User: The target is a SnoaL-like domain protein from Rhodococcus: MSAEQNIEITKKGYAAFSAGDAEAAMEALADDIEWIIPGDSAVSGSYHGKAEVGGLWMKMAEKALATSPQHFLGDDERVVVLTHVTAGGEGWDSADVMTFRDGKVVKIQTAGDTAKFEKVFGSR

The starting binder is a nanobody: QVQLQESGGGLVQAGGSLRLSCAASGSYFFLYRFDWDRQAPGKQRELVATILPDGDTNYADSVKGRFTISRDNAKNTVYLQMNSLKPEDTAVYYCNARDVLYGRGRKDYWGQGTQVTVSS

Predicted starting complex, target first:
């Protein structure tokens, strides 16, 4: 898959997430997705498979998490999304590093403000 | 996109047990949070139990320790095990499904309900 194709898949995923369309947002993810949230907050850790990611998204929605993607940068293996995030009355800048395999996202490494994660979602 | 059908209701004596089932049809069962709600005559519908896609659960205080919600993703079915039933548990019990991003212009799905009657 080309960088342009991977970026388009990523844009559709973020748009579906923002529109509250969980099924469409899941279409970008591989069944063996790994999503890593840094830090020591209640939502920090590794999420394996679509069911665990769905649970993460429910917790994000409970705090009204919204993302405003500003830049999509990528190649044939990865897309980096630079985004502004709001949740629980807080805001911060974040990056999501997505690894692709055959047009599906197999890994997401979030790089964000772990102090804000802890403030919004609570300590582990 | 999901259709829900409850079963397992009935008449039971106080102190007894019932197991409710909610059969779901459609795609992506694993994306849904499921709730059991109940509505007694003349009362507002109340949330009884919730199960998230990852299996995490939550219960109303009035049923905690007596009711257990569970899900079987292979059978696309949600259960409510009700033990130590009391007359105040008498209600129509409803299964509800919401996808993980509910509340952003998406709607939830409801079953038709199943009657539970607990006699003293």
């Amino acid at each position: 898959m080309s960088a342009e194709q991977n970026i388009e898949i990523t844009k559709k995923g973020y748009a579906a997430f923002s529109a509250g369309d969980a099924e469409a947002a899941m279409e970008a993810l591989a069944d063996d997705i790994e999503w890593i949230i840094p830090g020591d907050s209640a939502v920090s850790g590794s999420y394996h498979g679509k069911a665990e990611v769905g649970g993460l998204w429910m917790k994000m929605a409970e705090k009204a998490l919204a993302t405003s993607p500003q830049h999509f940068l990528g190649d044939d293996e990865r897309v980096v999304v630079l985004t502004h995030v709001t949740a629980g009355g807080e805001g911060w800048d974040s990056a999501d590093v997505m690894t692709f395999r055959d047009g599906k996202v197999v890994k997401i490494q979030t790089a964000g403000d772990t102090a804000k994660f802890e403030k919004v979602f609570g300590s582990r | 996109q999901v259709q829900l059908q409850e079963s397992g209701g009935g008449l039971v004596q106080a102190g007894g047990s019932l197991r409710l089932s909610c059969a779901a049809s459609g795609s992506y069962f694993f994306l849904y949070r499921f709730d059991w709600d109940r509505q007694a005559p003349g009362k507002q519908r109340e949330l009884v139990a919730t199960i998230l896609p990852d299996g995490d659960t939550n219960y109303a205080d009035s049923v905690k320790g007596r009711f257990t919600i569970s899900r079987d993703n292979a059978k696309n079915t949600v259960y409510l095990q009700m033990n130590s039933l009391k007359p105040e548990d008498t209600a129509v019990y409803y299964c509800n499904a919401r996808d993980v991003l509910y509340g952003r212009g998406r709607k939830d799905y409801w079953g038709q309900g199943t009657q539970v009657t607990v006699s003293s």

How does it sit?

Advisor: Numbering sequentially along each chain, the binder's CDR1 lies against helical target residues: Tyr28, Leu31 and Tyr32 gather around Glu23, while Phe30 rests on Lys50 and Ala51. In CDR3, Val100 and Leu101 cover a nonpolar patch that includes the target's Phe17, Trp57 and Met58. All structures and binding changes here are computed, not measured.

User: What happens with the binder's phenylalanine 30 to glycine, plus aspartate 56 to lysine?

Advisor: The pair is predicted to impair binding, and no reliable pose emerges. Glycine removes the ring lying on the target's Lys50 and Ala51, while Asp56, in CDR2, only grazed the target's Lys59. Their effects cannot be separated.

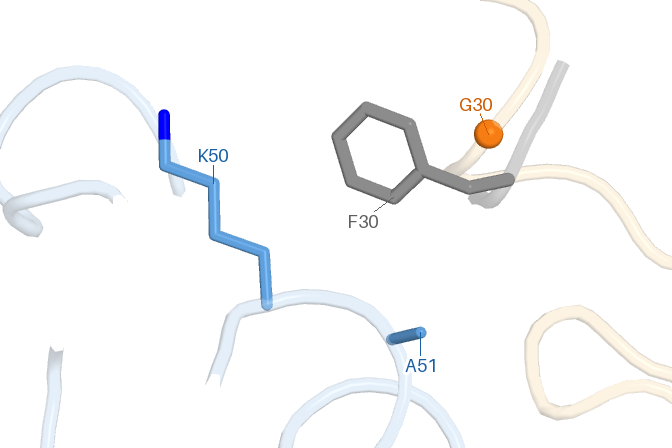
Phenylalanine 30 to glycine, with the old side chain gray, the new orange, and target residues Lys50 and Ala51 blue. Throughout, dashed lines are the polar contacts of just the one model drawn; the text goes by what most predictions agree on, which may be fewer bonds.

User: And phenylalanine 30 to glutamine alone?

Advisor: This is predicted to be harmful, leaving the pose uncertain. A flexible amide is probably a poor substitute for a flat ring against the target's Ala51 and the hydrocarbon stem of Lys50.

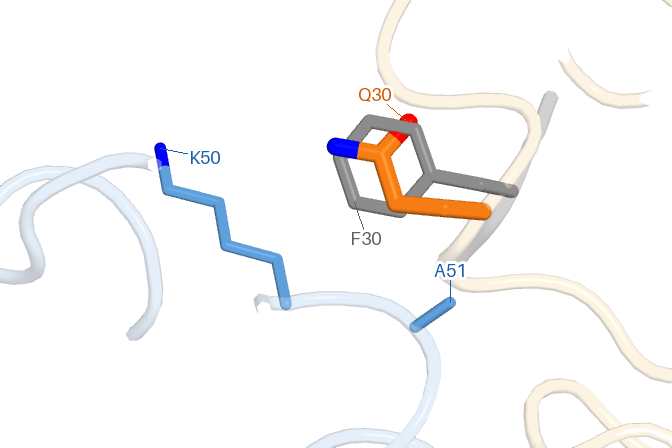
Phenylalanine 30 to glutamine, near target Lys50 and Ala51.

User: Tyrosine 28 to tryptophan, with tyrosine 32 to methionine?

Advisor: Together they are predicted to impair binding, with no dependable pose. Tyr28 hydrogen-bonded to the target's Glu27, and Tyr32 to its Glu23. Both new side chains lack a hydroxyl, so either could be responsible.

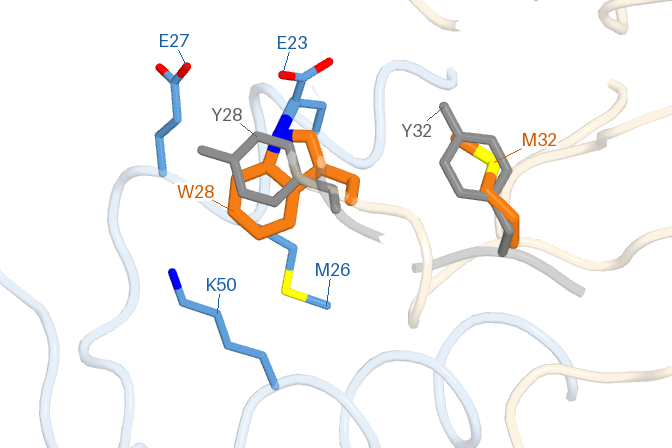
Tyrosine 28 to tryptophan and tyrosine 32 to methionine, near target Glu23, Met26, Glu27 and Lys50.

User: Leucine 101 to valine?

Advisor: The replacement is predicted to be harmful, and the binder's placement becomes unclear. Leu101 nestled among the target's Phe17, Gly20, Ala22 and Trp57. Valine is also nonpolar, but may be too short to fill that space.

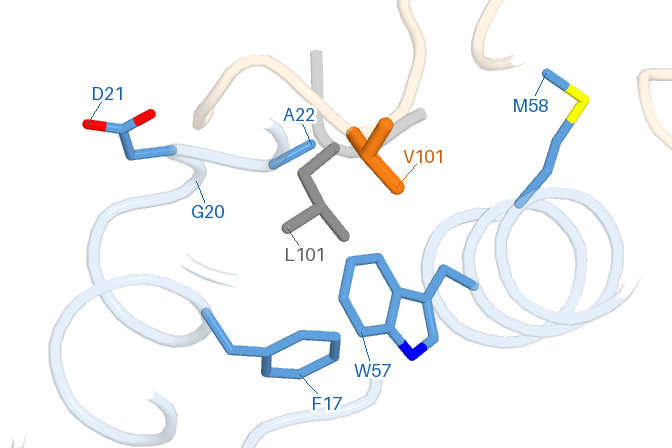
Leucine 101 to valine, near target Phe17, Ala22 and Trp57.

User: What about leucine 31 to histidine?

Advisor: Histidine is predicted to impair binding and gives no trustworthy pose. Leucine lay against the target's Glu23 and Met26, and a polar ring probably suits the methionine less well.

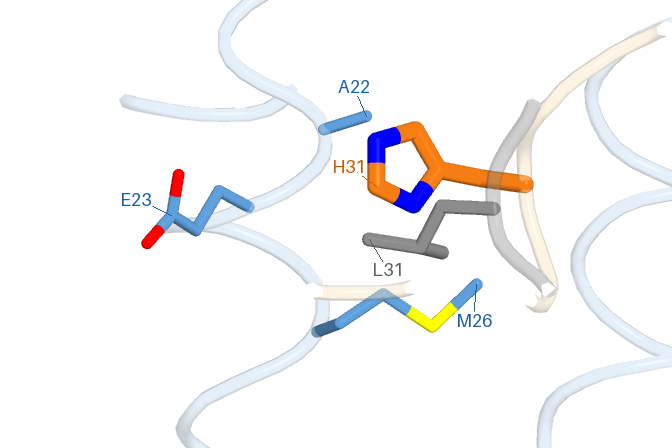
Leucine 31 to histidine, near target Ala22, Glu23 and Met26.

User: Phenylalanine 30 to aspartate?

Advisor: It is predicted to be harmful, with the pose unresolved. A negative charge might seem suited to the target's Lys50, but all the variants here suggest that nonpolar coverage matters more.

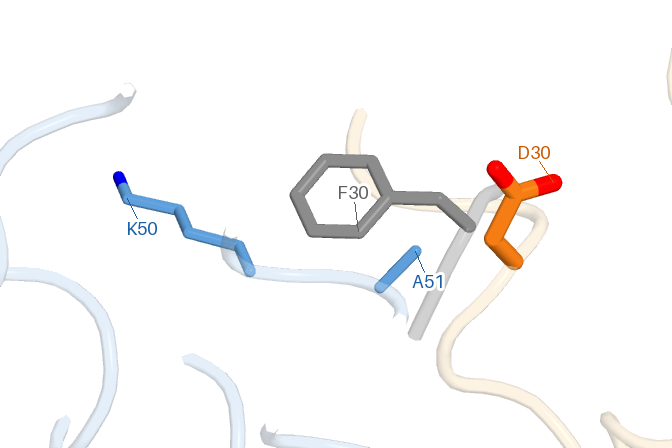
Phenylalanine 30 to aspartate, near target Lys50 and Ala51.

User: Tyrosine 32 to glutamine?

Advisor: This step is predicted to impair binding, and no firm pose remains. Glutamine can donate hydrogen bonds, but may lack the reach and rigidity that present tyrosine's hydroxyl to the target's Glu23.

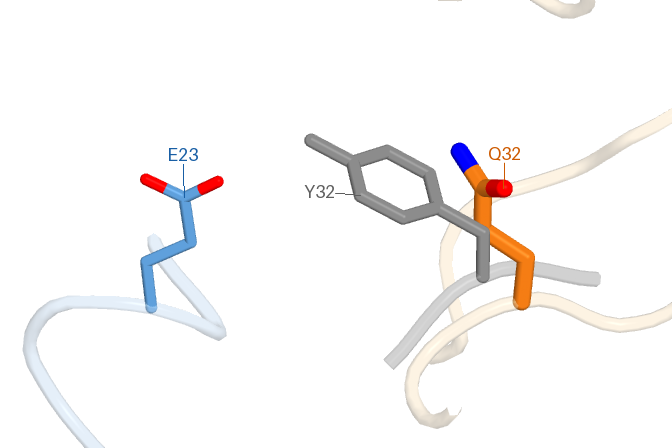
Tyrosine 32 to glutamine, near target Glu23.

User: Leucine 31 to lysine, together with valine 100 to leucine?

Advisor: The combination is predicted to be harmful and cannot be placed reliably. Lysine brings charge near the target's Met26, while leucine changes the shape resting on its Gly54, Trp57 and Met58. Neither is tested alone.

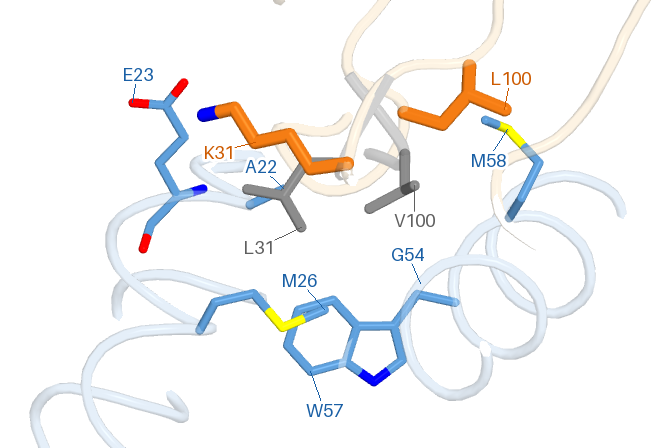
Leucine 31 to lysine and valine 100 to leucine, overlaid on the earlier pose near target Glu23, Met26, Trp57 and Met58.

User: Glycine 103 to tyrosine?

Advisor: Tyrosine is predicted to improve binding, and this becomes the running best. Glycine made no lasting contact, whereas the ring reaches the target's Ala64, plausibly extending the nonpolar interface. Elsewhere, the binder's Asp54 meets the target's Met58, and its Asp99 and Arg104 gain hydrogen bonds to the target backbone at Ala22 and Ser18, respectively.

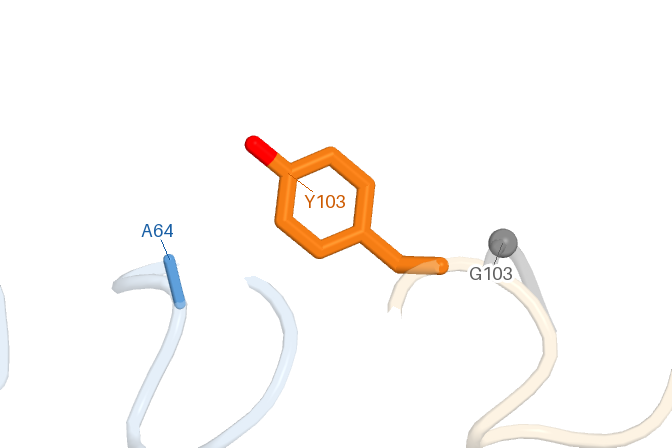
Glycine 103 to tyrosine, near target Ala64.

User: From there, tyrosine 103 to asparagine?

Advisor: That is predicted to be harmful, so Tyr103 stays. Asparagine leaves the target's Ala64 and only brushes Ala61, and the binder's Gln1 and Arg104 lose hydrogen bonds. Like glycine, it seems too small for this position.

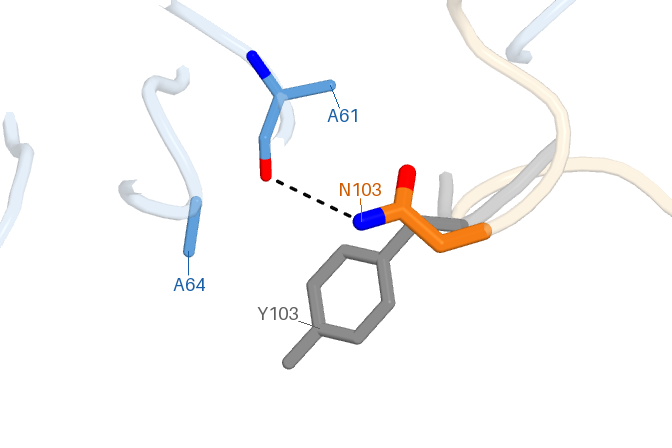
Tyrosine 103 to asparagine, near target Ala61 and Ala64.

User: Arginine 104 to leucine?

Advisor: Leucine is predicted to be helpful and joins the running best. Arginine hydrogen-bonded to the target's Ser18 backbone and touched Gly20 and Ala66. Leucine instead settles against Phe17, Ala61 and Ala64, suggesting that nonpolar contact outweighs that bond. The binder's Tyr103 shifts from the target's Ala64 to Glu62, and its Asp54 leaves Met58.

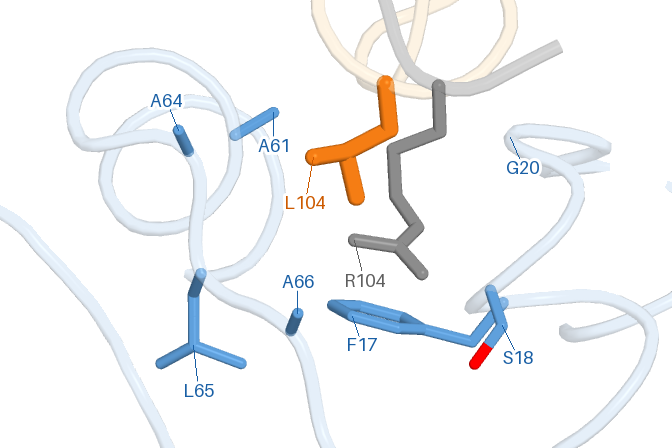
Arginine 104 to leucine, near target Phe17, Ser18, Ala61 and Ala64.

User: Tyrosine 32 to serine, with leucine 104 to valine?

Advisor: These are predicted to impair binding greatly, with no credible pose. Both shorten a contacting side chain: serine may fall short of the target's Glu23, and valine of its Phe17. Their shares are unknown.

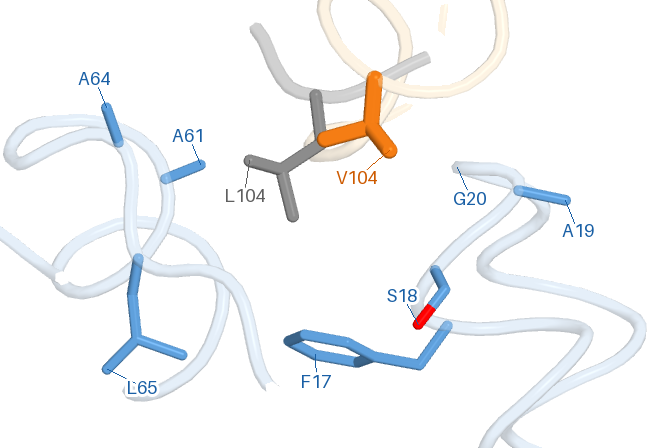
Leucine 104 to valine, near target Phe17, Ala61 and Ala64.

User: Aspartate 56 to asparagine?

Advisor: It is predicted to be harmless, with binding about the same. Neither side chain keeps steady contact with the target, and the running best retains Asp56.

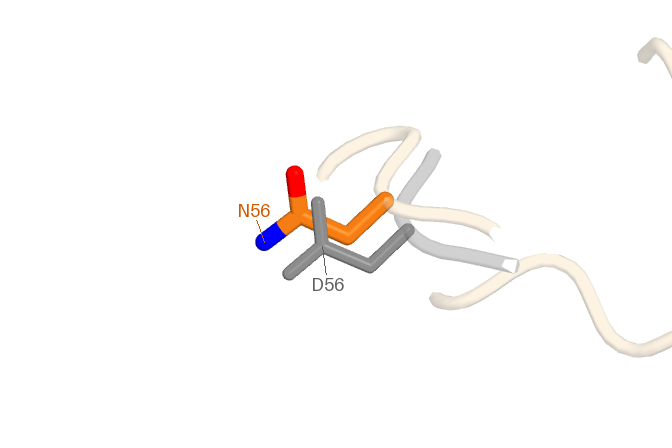
Aspartate 56 to asparagine, with no target residue close enough to draw.

User: Tyrosine 32 to arginine, plus glycine 105 to phenylalanine?

Advisor: This pair is predicted to be very harmful, leaving the pose in doubt. Arginine could complement the target's Glu23, but gives up the ring resting on it. Phenylalanine adds bulk where Gly105 skimmed the target's Ala19 and Gly20. Either could be the cause.

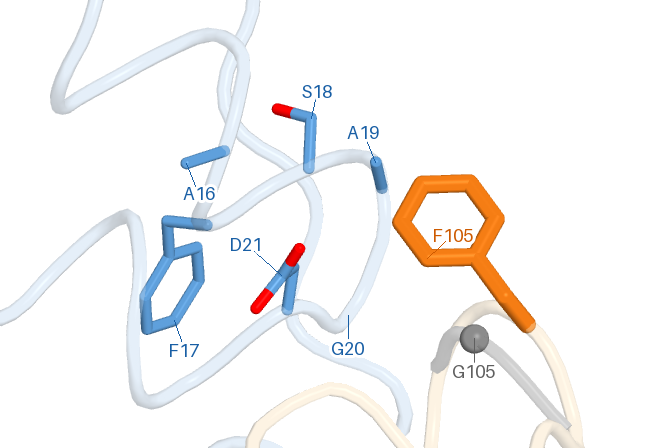
Glycine 105 to phenylalanine, overlaid on the earlier pose near target Ala19 and Gly20.

User: Tyrosine 32 to proline?

Advisor: Proline is predicted to impair binding severely, and no convincing pose is found. It cannot reproduce tyrosine's hydrogen bond and ring contact with the target's Glu23, and may also distort CDR1.

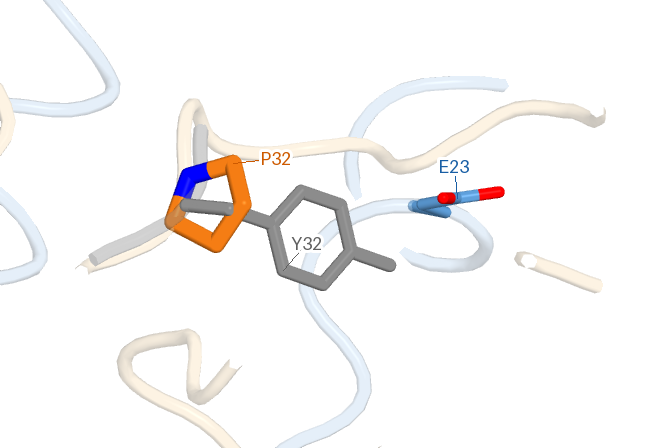
Tyrosine 32 to proline, overlaid on the earlier pose near target Glu23.

User: Valine 100 to isoleucine?

Advisor: This is predicted to improve binding and is carried forward. In the running best, valine touched the target's Gly54 and Met58. Isoleucine also reaches Trp57, probably filling the patch better while keeping valine's branching near the backbone. The binder's Tyr103 moves from the target's Glu62 to Ala64 and Leu65, hydrogen-bonding to the Leu65 backbone, while its Leu104 releases Ala61 and Ala64.

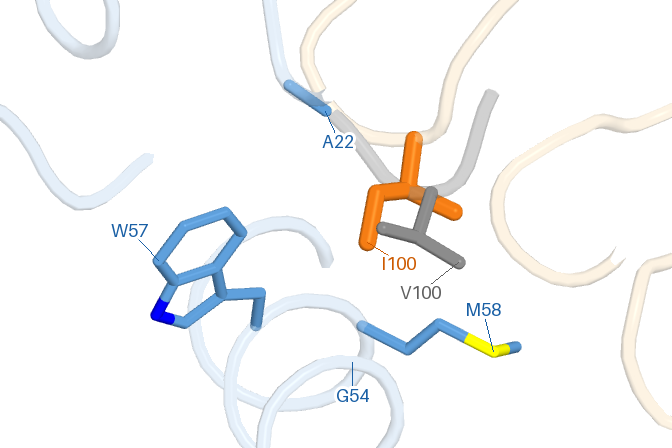
Valine 100 to isoleucine, near target Gly54, Trp57 and Met58.

User: Glycine 105 to leucine?

Advisor: The step is predicted to be strongly harmful, with no settled pose. There may be little room beside the target's Ala19 and Gly20, or CDR3 may need glycine's backbone freedom. Either reading also fits the phenylalanine variant.

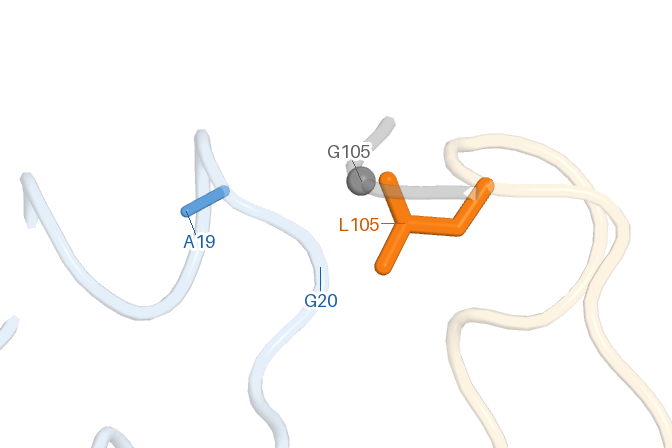
Glycine 105 to leucine, near target Ala19 and Gly20.

User: Aspartate 56 to asparagine, now with arginine 98 to lysine?

Advisor: Together they are predicted to be helpful, and both enter the running best. The contacts do not explain it: neither position steadily touches the target, and the binder's Gln1 loses a backbone hydrogen bond to the target's Glu23. Asn56 alone made little difference earlier, which hints at Lys98, but that replacement is never isolated.

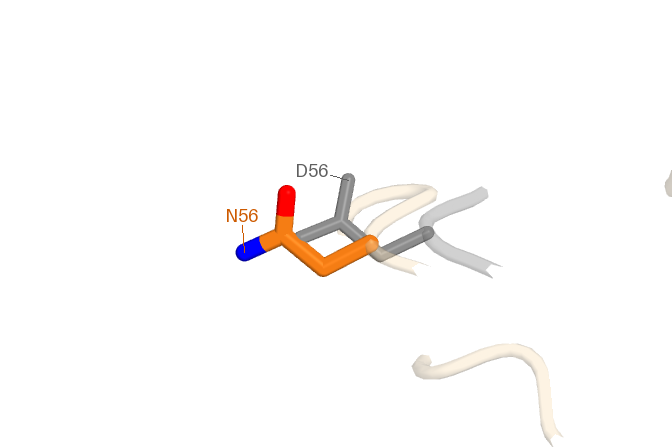
Aspartate 56 to asparagine, with no target residue near enough to be shown.

User: Which design is best overall?

Advisor: The one just described, carrying Asn56, Lys98, Ile100, Tyr103 and Leu104: QVQLQESGGGLVQAGGSLRLSCAASGSYFFLYRFDWDRQAPGKQRELVATILPDGNTNYADSVKGRFTISRDNAKNTVYLQMNSLKPEDTAVYYCNAKDILYYLGRKDYWGQGTQVTVSS

It is predicted to bind far better than the start, and its interface is modelled with confidence.

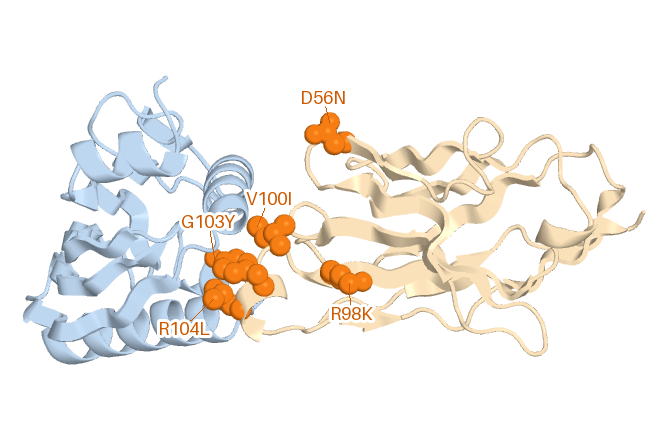
The final complex, with the target pale blue, the binder pale orange, and side chains that differ from the start as orange spheres.

User: So what does this target want from a binder?

Advisor: The predictions favor keeping CDR1's aromatic and nonpolar side chains. Tyr28 and Tyr32 offer rings and hydroxyls to the target's Glu23 and Glu27, Phe30 covers its Lys50 and Ala51, and Leu31 meets its Met26.

In CDR3, they favor nonpolar side chains with enough reach: Ile100 on the target's Gly54 and Trp57, Leu101 against Phe17 and Trp57, and Leu104 on Phe17. Tyr103 adds a ring along the target's Ala61, Ala64 and Leu65, with a hydrogen bond to the backbone. The binder's Asp99 hydrogen-bonds to the target's Ala22 backbone but sits near the like-charged Asp21, and alternatives there are untested.

The predictions argue against polar replacements at binder positions 30 and 31, losing the tyrosine at 32, shortening 101 or 103, and adding bulk at 105.